The starting design was a nanobody of 116 residues that sat mainly against the β-strands of its target, a lipocalin family protein from Flavobacterium sp. All structures and binding outcomes described here came from computational prediction, not from measurement.

Target sequence: MKSNLKKLFLIVTVCTTIIACSGGDDSSIVPLNQSENQLVGSWESLTTPHPNGNNNPNTYYRSFFTFRSDRTGINGFNEVISPVDQFSESNNIKWKATNTTITVTYEDNTEETGNYELLDANRLRGTFANGVVLTYTRQ

Starting nanobody: QVQLVESGGGLVRTGGSLRLSCAASGSGVRIYQVKWYRQAPGLQREWIATITSNRPPKYASSVEGRFTGSRENEETVYLYLNNLEPEDTAVYYCEVLIPGPWQPYWGQGTQVTVSS

In silico complex, binder last:
Amino acid sequence: MKSNLKKLFLIVTVCTTIIACSGGDDSSIVPLNQSENQLVGSWESLTTPHPNGNNNPNTYYRSFFTFRSDRTGINGFNEVISPVDQFSESNNIKWKATNTTITVTYEDNTEETGNYELLDANRLRGTFANGVVLTYTRQ
Amino acid sequence: QVQLVESGGGLVRTGGSLRLSCAASGSGVRIYQVKWYRQAPGLQREWIATITSNRPPKYASSVEGRFTGSRENEETVYLYLNNLEPEDTAVYYCEVLIPGPWQPYWGQGTQVTVSS
Repeated sequence: MKSNLKKLFLIVTVCTTIIACSGGDDSSIVPLNQSENQLVGSWESLTTPHPNGNNNPNTYYRSFFTFRSDRTGINGFNEVISPVDQFSESNNIKWKATNTTITVTYEDNTEETGNYELLDANRLRGTFANGVVLTYTRQ
Repeated sequence: QVQLVESGGGLVRTGGSLRLSCAASGSGVRIYQVKWYRQAPGLQREWIATITSNRPPKYASSVEGRFTGSRENEETVYLYLNNLEPEDTAVYYCEVLIPGPWQPYWGQGTQVTVSS
């Protein structure tokens, strides 16, 4: 989902109140900063043993994020409790980042901000507001 | 640190009703999704309901129409158990999923016992 969308949204946000903006085009898409460009993509955490799994290696839980260049994305999880009982759920998000933080807005309009560090191009370490630290790998 | 307490269980007769509570506390706690499970002695946990912020609840077929989940606020979700049958006897657990890490948090469970 990389995309030509990045190239299309040189931004109109500042024009909304100025007469020089004739425009009915929306969209005030703020361009991504350098840190945000590095975050675009899909990220999965290491698998975590599911609490109900009794050390069964086929019983697991995994967190994921997708950050898109249009500032939309997905945050969700996969879980497998038994061979025939598995769940997958995702939630649409909006996102933005600085060089040290990621802020995610969920569908109920609540925001979560966490600290992050890119360990390299393919590994992201996040520290969440509740103190949980996870490492994600780029997919 | 997140703490999670299920409560509201008890002994009721067949046909009775109970309201279970799943309450989370801790710094920065906001429940986005709760999954309810139950476990009868000797059996695996059974998923029975999912309550997600801004989405319709989902239910297992074994309880649909009898159980109703609702969100009270950012920290508390209820499960209303109606028309209880002896087969509903179990320890009931809620799994709370906090956005971001999506790590599960579980409490000690609350016992529901339905007598004939």

Residues are numbered sequentially along each chain, without an antibody numbering scheme. CDR3 supplied most of the interface: Leu97 lay against target Tyr61 and Phe77, Pro99 against Tyr106, Pro101 against Phe128 and Val132, and Trp102 across Ser63, Gly76 and Phe77. Salt bridges joined binder Arg30 to target Asp108 and Glu112, Lys35 to Glu79, and Arg55 to Glu89. Each mutant was made from, and compared with, the parent sequence, meaning the best design up to that point.

## Mutant 1: N54Y

The CDR2 replacement N54Y left predicted affinity essentially unchanged. Asn54 had no consistent partner, whereas the tyrosine leaned against target Glu89 and formed a hydrogen bond with it. That bond may only have repaid the cost of displacing water from the carboxylate. Asn54 was retained.

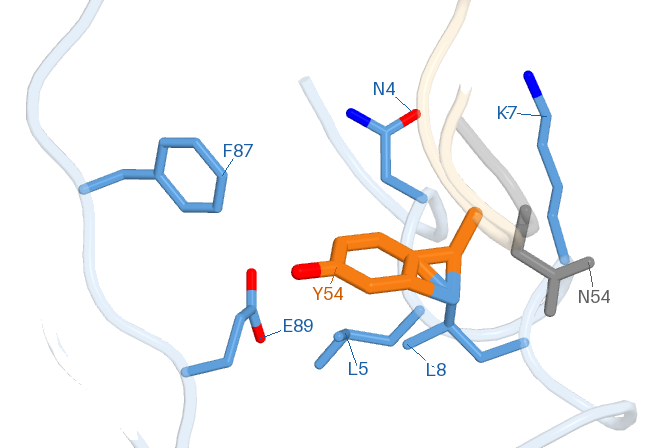
N54Y near target Phe87 and Glu89, with the old binder overlaid on the new pose, the old side chain gray, the new one orange and target residues blue. In every panel, a dashed line is a polar contact in that particular model; the discussion ignores those that don't recur across predictions.

## Mutant 2: K35L

With K35L in CDR1, the nanobody was expected to be a weaker binder. Leucine could not reproduce the salt bridge from Lys35 to target Glu79, which suggested that the charge mattered. Lysine may also have offset repulsion between that glutamate and binder Glu95. The mutant could not be placed reliably on the target, and Lys35 stayed.

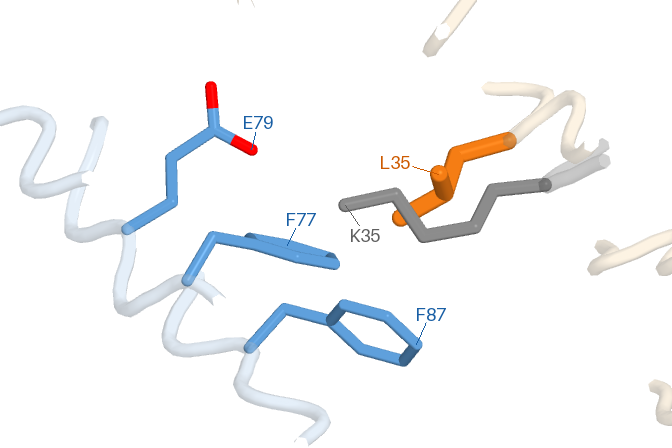
K35L with target Phe77, Glu79 and Phe87.

## Mutant 3: P101K

P101K, in CDR3, gave a much lower predicted affinity and was discarded. Proline had rested its compact ring against target Phe128 and Val132. A long, charged side chain probably suited this nonpolar patch poorly, although the mutant's position was too uncertain to reveal new contacts.

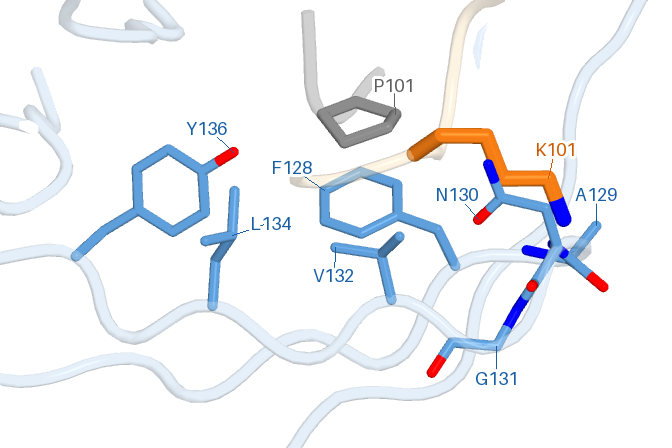
P101K overlaid on the parent pose, near target Phe128, Val132 and Leu134.

## Mutant 4: P101A

Predicted affinity was lower for P101A as well, and no dependable binding geometry emerged. Alanine is small and uncharged, so bulk and charge alone could not account for the sensitivity of this position. The proline ring, which was kept, plausibly both covered target Phe128 and Val132 and restrained the CDR3 backbone.

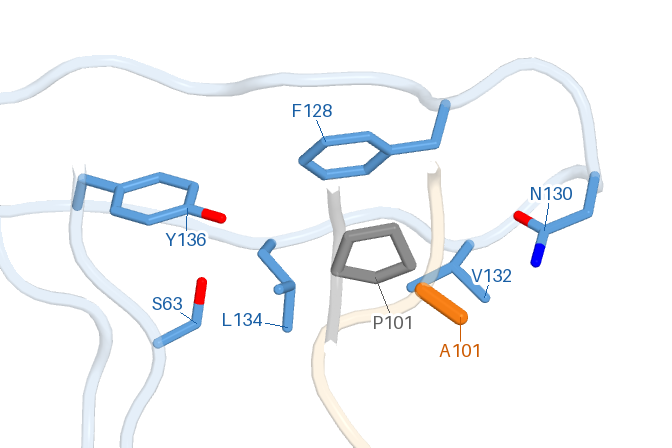
P101A overlaid on the parent pose, near target Ser63, Phe128 and Val132.

## Mutant 5: P99Y

The CDR3 mutant P99Y was expected to be a stronger binder. Pro99 had contacted target Tyr106; tyrosine kept that partner, reached Glu112 and formed a hydrogen bond with Asp108. Binder Trp102 also came against target Tyr106, while the Gly100 backbone lost its bond to target Asn75. The reach of the aromatic side chain apparently outweighed that loss, and this mutant became the parent sequence.

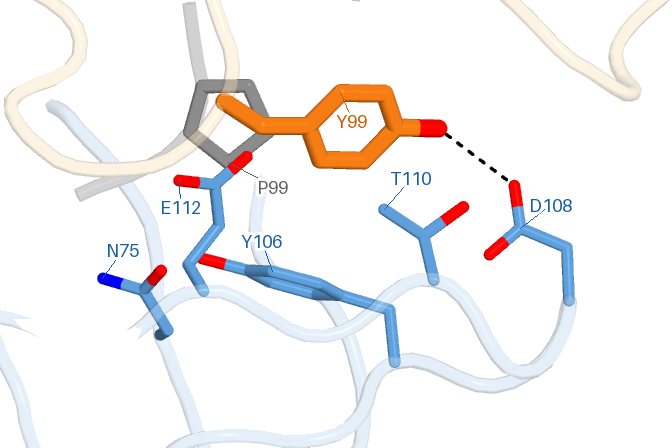
P99Y with target Tyr106, Asp108 and Glu112.

## Mutant 6: P101Y

Introducing P101Y alongside Tyr99 lowered predicted affinity sharply, so proline remained. An aromatic ring might seem a natural partner for target Phe128 and Val132, but the complex no longer had a well-defined arrangement. Tyrosine may have been too large for the site, or unable to hold the loop as proline had.

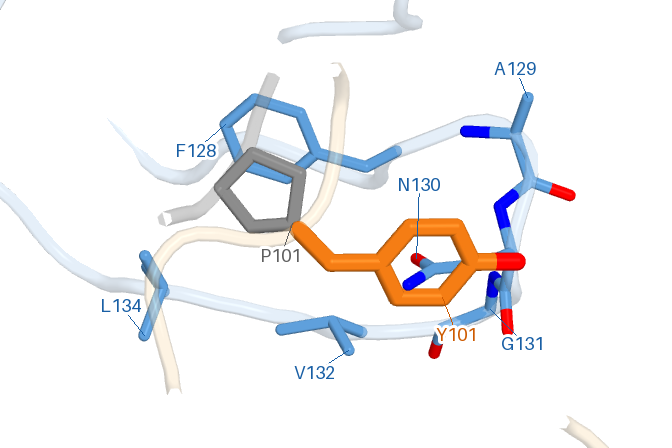
P101Y overlaid on the parent pose, near target Phe128, Asn130 and Val132.

## Mutant 7: G100I

G100I in CDR3 made no appreciable difference to predicted affinity. Glycine had only grazed the target, whereas isoleucine met target Tyr106, Glu112 and Phe128, and its backbone bonded to Asn130. The nanobody shifted, however, gaining contacts such as Glu95 with target Tyr61 and losing others, including Arg30 with target Thr110. Gains and losses seemed to cancel, and the replacement was not adopted.

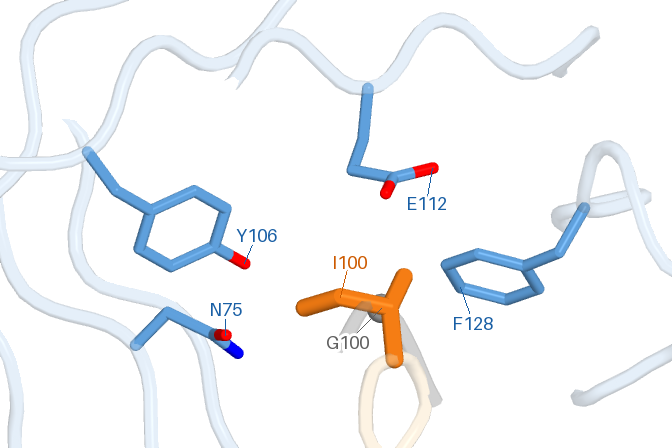
G100I with target Asn75, Tyr106, Glu112 and Phe128.

## Mutant 8: Q103L

The CDR3 mutant Q103L was expected to bind about as well as the parent sequence. A backbone hydrogen bond to target Tyr61 gave way to contact with Thr47. As the nanobody moved, its Pro101 gained a backbone bond to target Ser63, but Lys35 lost its salt bridge. This looked like an even exchange, and Gln103 stayed.

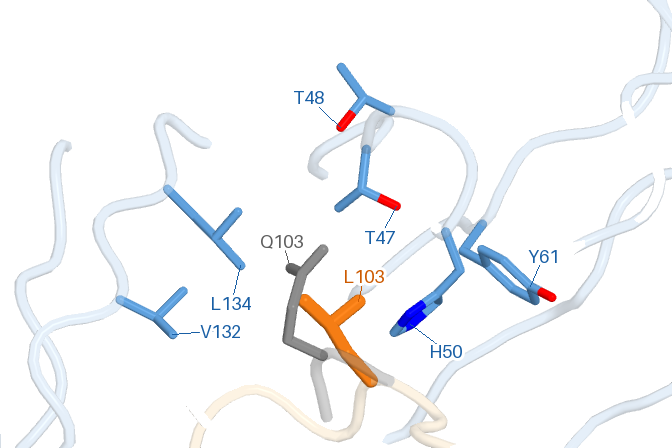
Q103L with target Thr47, Thr48 and Tyr61.

## Mutant 9: P101A

When P101A was made with Tyr99 present, predicted affinity was far lower. The proline's contacts with target Phe128 and Val132 had no identifiable successors, because the mutant's placement was unreliable. The tyrosine two residues earlier had evidently not made Pro101 dispensable, and the parent sequence stood.

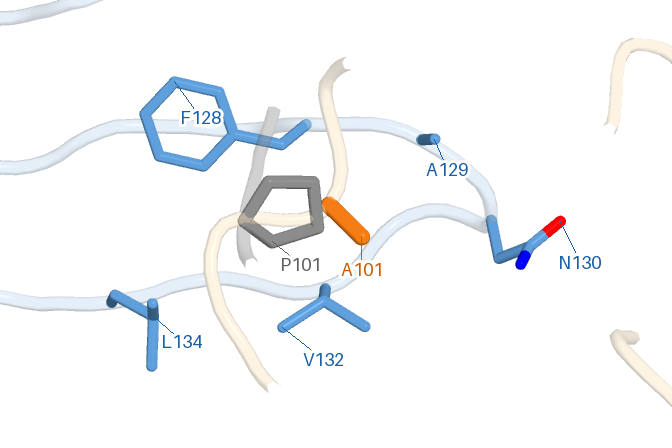
P101A with target Phe128, Val132 and Leu134.

## Mutant 10: W102F

W102F in CDR3 raised predicted affinity. Tryptophan had spread over target Tyr61, Ser63, Asn75, Phe77 and Tyr106, with hydrogen bonds to Asn75 and, through its backbone, Tyr61. Phenylalanine covered just Asn75, Gly76 and Phe77. However, the backbones of binder Gly100 and Pro101 gained hydrogen bonds to target Tyr106 and Ser63, respectively, suggesting that the smaller ring let the loop settle better. Phe102 joined Tyr99 in the parent sequence.

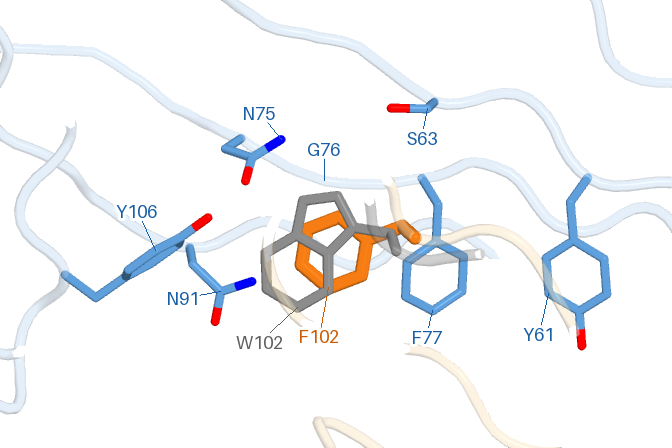
W102F with target Tyr61, Ser63, Asn75, Gly76 and Phe77.

## Mutant 11: P101Y

Made next to Phe102, P101Y was expected to give a much weaker binder and was set aside. Pro101 now combined its nonpolar contacts with the backbone bond to target Ser63, while the tyrosine mutant had no trustworthy orientation. A smaller neighbour had not made this position tolerant of tyrosine.

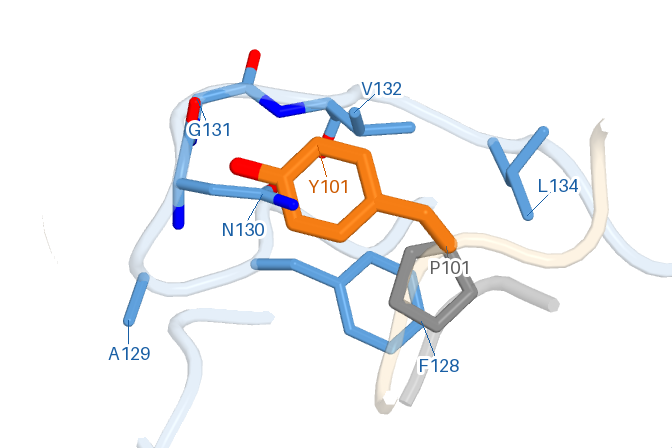
P101Y overlaid on the parent pose, near target Phe128, Gly131 and Val132.

## Mutant 12: G100I

With Phe102 in place, G100I lowered predicted affinity. Isoleucine touched target Glu112 and Phe128, but the backbone hydrogen bond to Tyr106 disappeared, and binder Tyr32 parted from target Phe77 and Asn91. Glycine had lacked that bond when the same replacement was neutral, so there may now have been more to lose. Gly100 was kept.

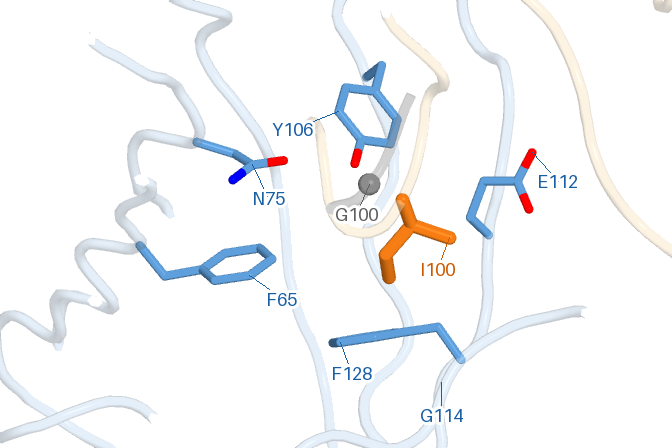
G100I with target Phe65, Tyr106, Glu112 and Phe128.

## Mutant 13: Y99W

Predicted affinity was higher with Y99W. Tyrosine had by then retained only target Tyr106 as a partner, and the larger indole spanned both Tyr106 and Asn91. Binder Gly100 recovered its backbone bond to target Asn75, although Arg30 lost a hydrogen bond to target Thr110. The progression from proline through tyrosine to tryptophan suggested that this site rewarded a broad aromatic surface. Trp99 was carried forward.

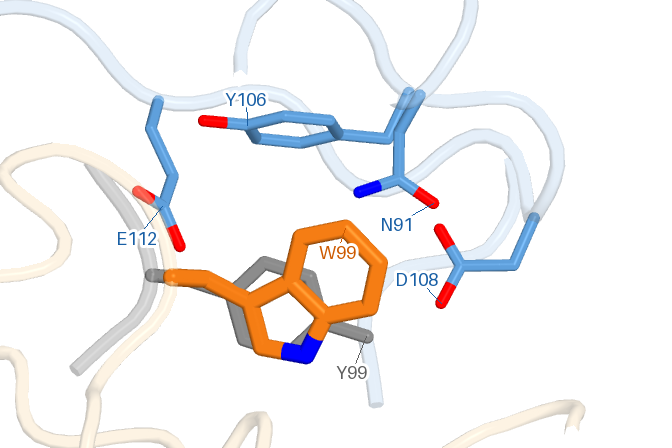
Y99W with target Asn91, Tyr106, Asp108 and Glu112.

## Mutant 14: P104A

P104A, late in CDR3, left predicted affinity about level and was not taken up. Alanine preserved the contact with target Tyr61. Nearby, target Leu134 exchanged binder Gln103 for Pro101, and framework Trp106 lost touch with target Asn52. A small side chain seemed sufficient here, even without the proline ring.

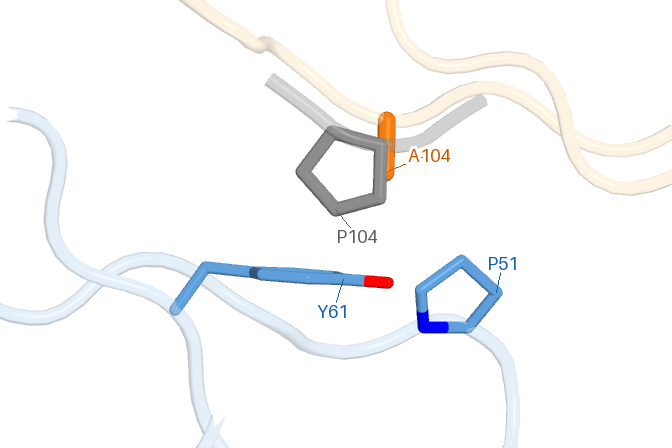
P104A with target Pro51 and Tyr61.

## Mutant 15: Q103F

The Q103F mutant was expected to be a weaker binder. Glutamine, which was retained, had by this stage lain against target Leu134 and formed a hydrogen bond with Thr48. Phenylalanine kept Leu134 and added Val132 but gave up the bond. The extra nonpolar contact apparently did not compensate for the polar one.

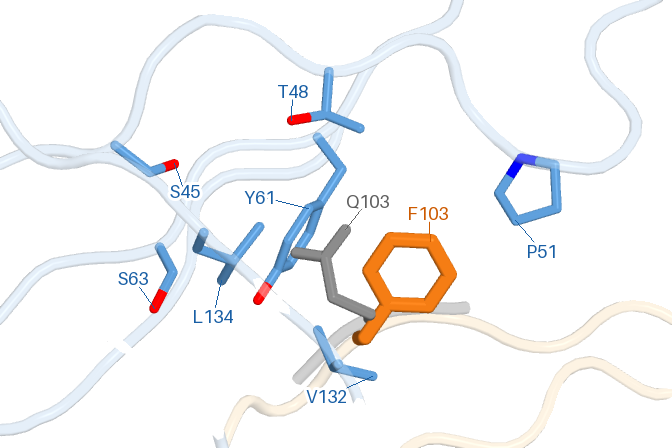
Q103F with target Thr48, Val132 and Leu134.

## Mutant 16: P104L

After the replacement P104L, predicted affinity was far lower. Leucine touched target His50 and Pro51 as well as the existing partner, Tyr61, so the contacts alone did not explain the decline. Since alanine had been tolerated, crowding against the target loop was a plausible cause. Pro104 remained.

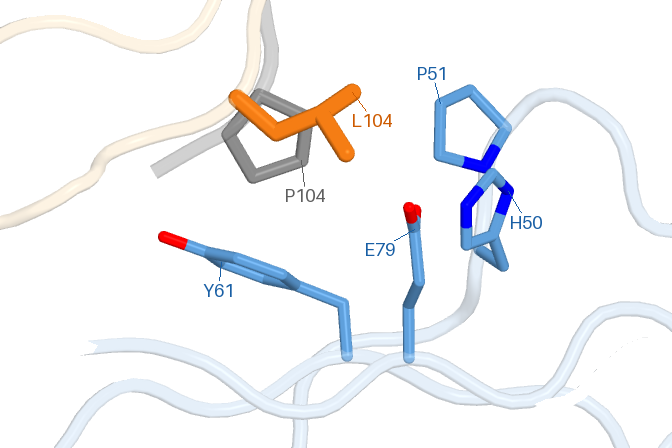
P104L with target His50, Pro51 and Tyr61.

## The resulting design

The best design combined P99W, reached by way of tyrosine, with W102F. Its interface was modelled with confidence, and it was expected to be a far stronger binder than the starting nanobody.

Final nanobody: QVQLVESGGGLVRTGGSLRLSCAASGSGVRIYQVKWYRQAPGLQREWIATITSNRPPKYASSVEGRFTGSRENEETVYLYLNNLEPEDTAVYYCEVLIWGPFQPYWGQGTQVTVSS

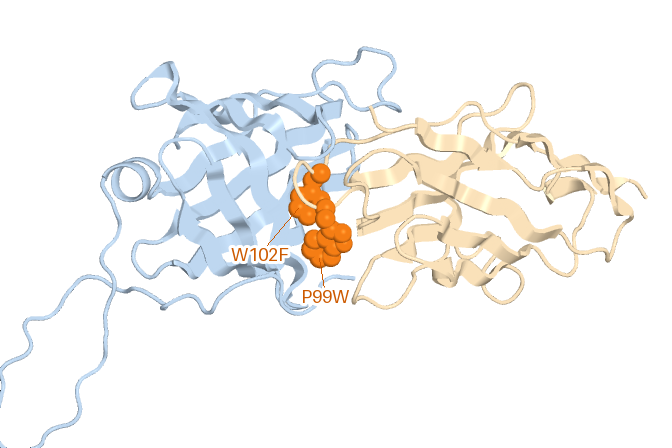
The whole final complex, with the target pale blue, the binder pale orange and the changed side chains, Trp99 and Phe102, as orange spheres.

The predictions favored a CDR3 with aromatic rings sized to their sites: tryptophan at binder position 99 against target Asn91 and Tyr106, and the smaller phenylalanine at 102 over Asn75, Gly76 and Phe77. Between them, they favored Gly100, with its backbone bonded to the target, and especially Pro101 against target Phe128 and Val132. Around this core, the preferred binder residues were a positive one at 35 facing target Glu79, a hydrogen-bonding one at 103 near target Thr48, and a small one at 104 beside target Tyr61. The replacements to avoid, by the same predictions, were those that removed Pro101 or the charge of Lys35, or that added bulk at 100, 103 or 104 in the refined loop, even when they brought new contacts.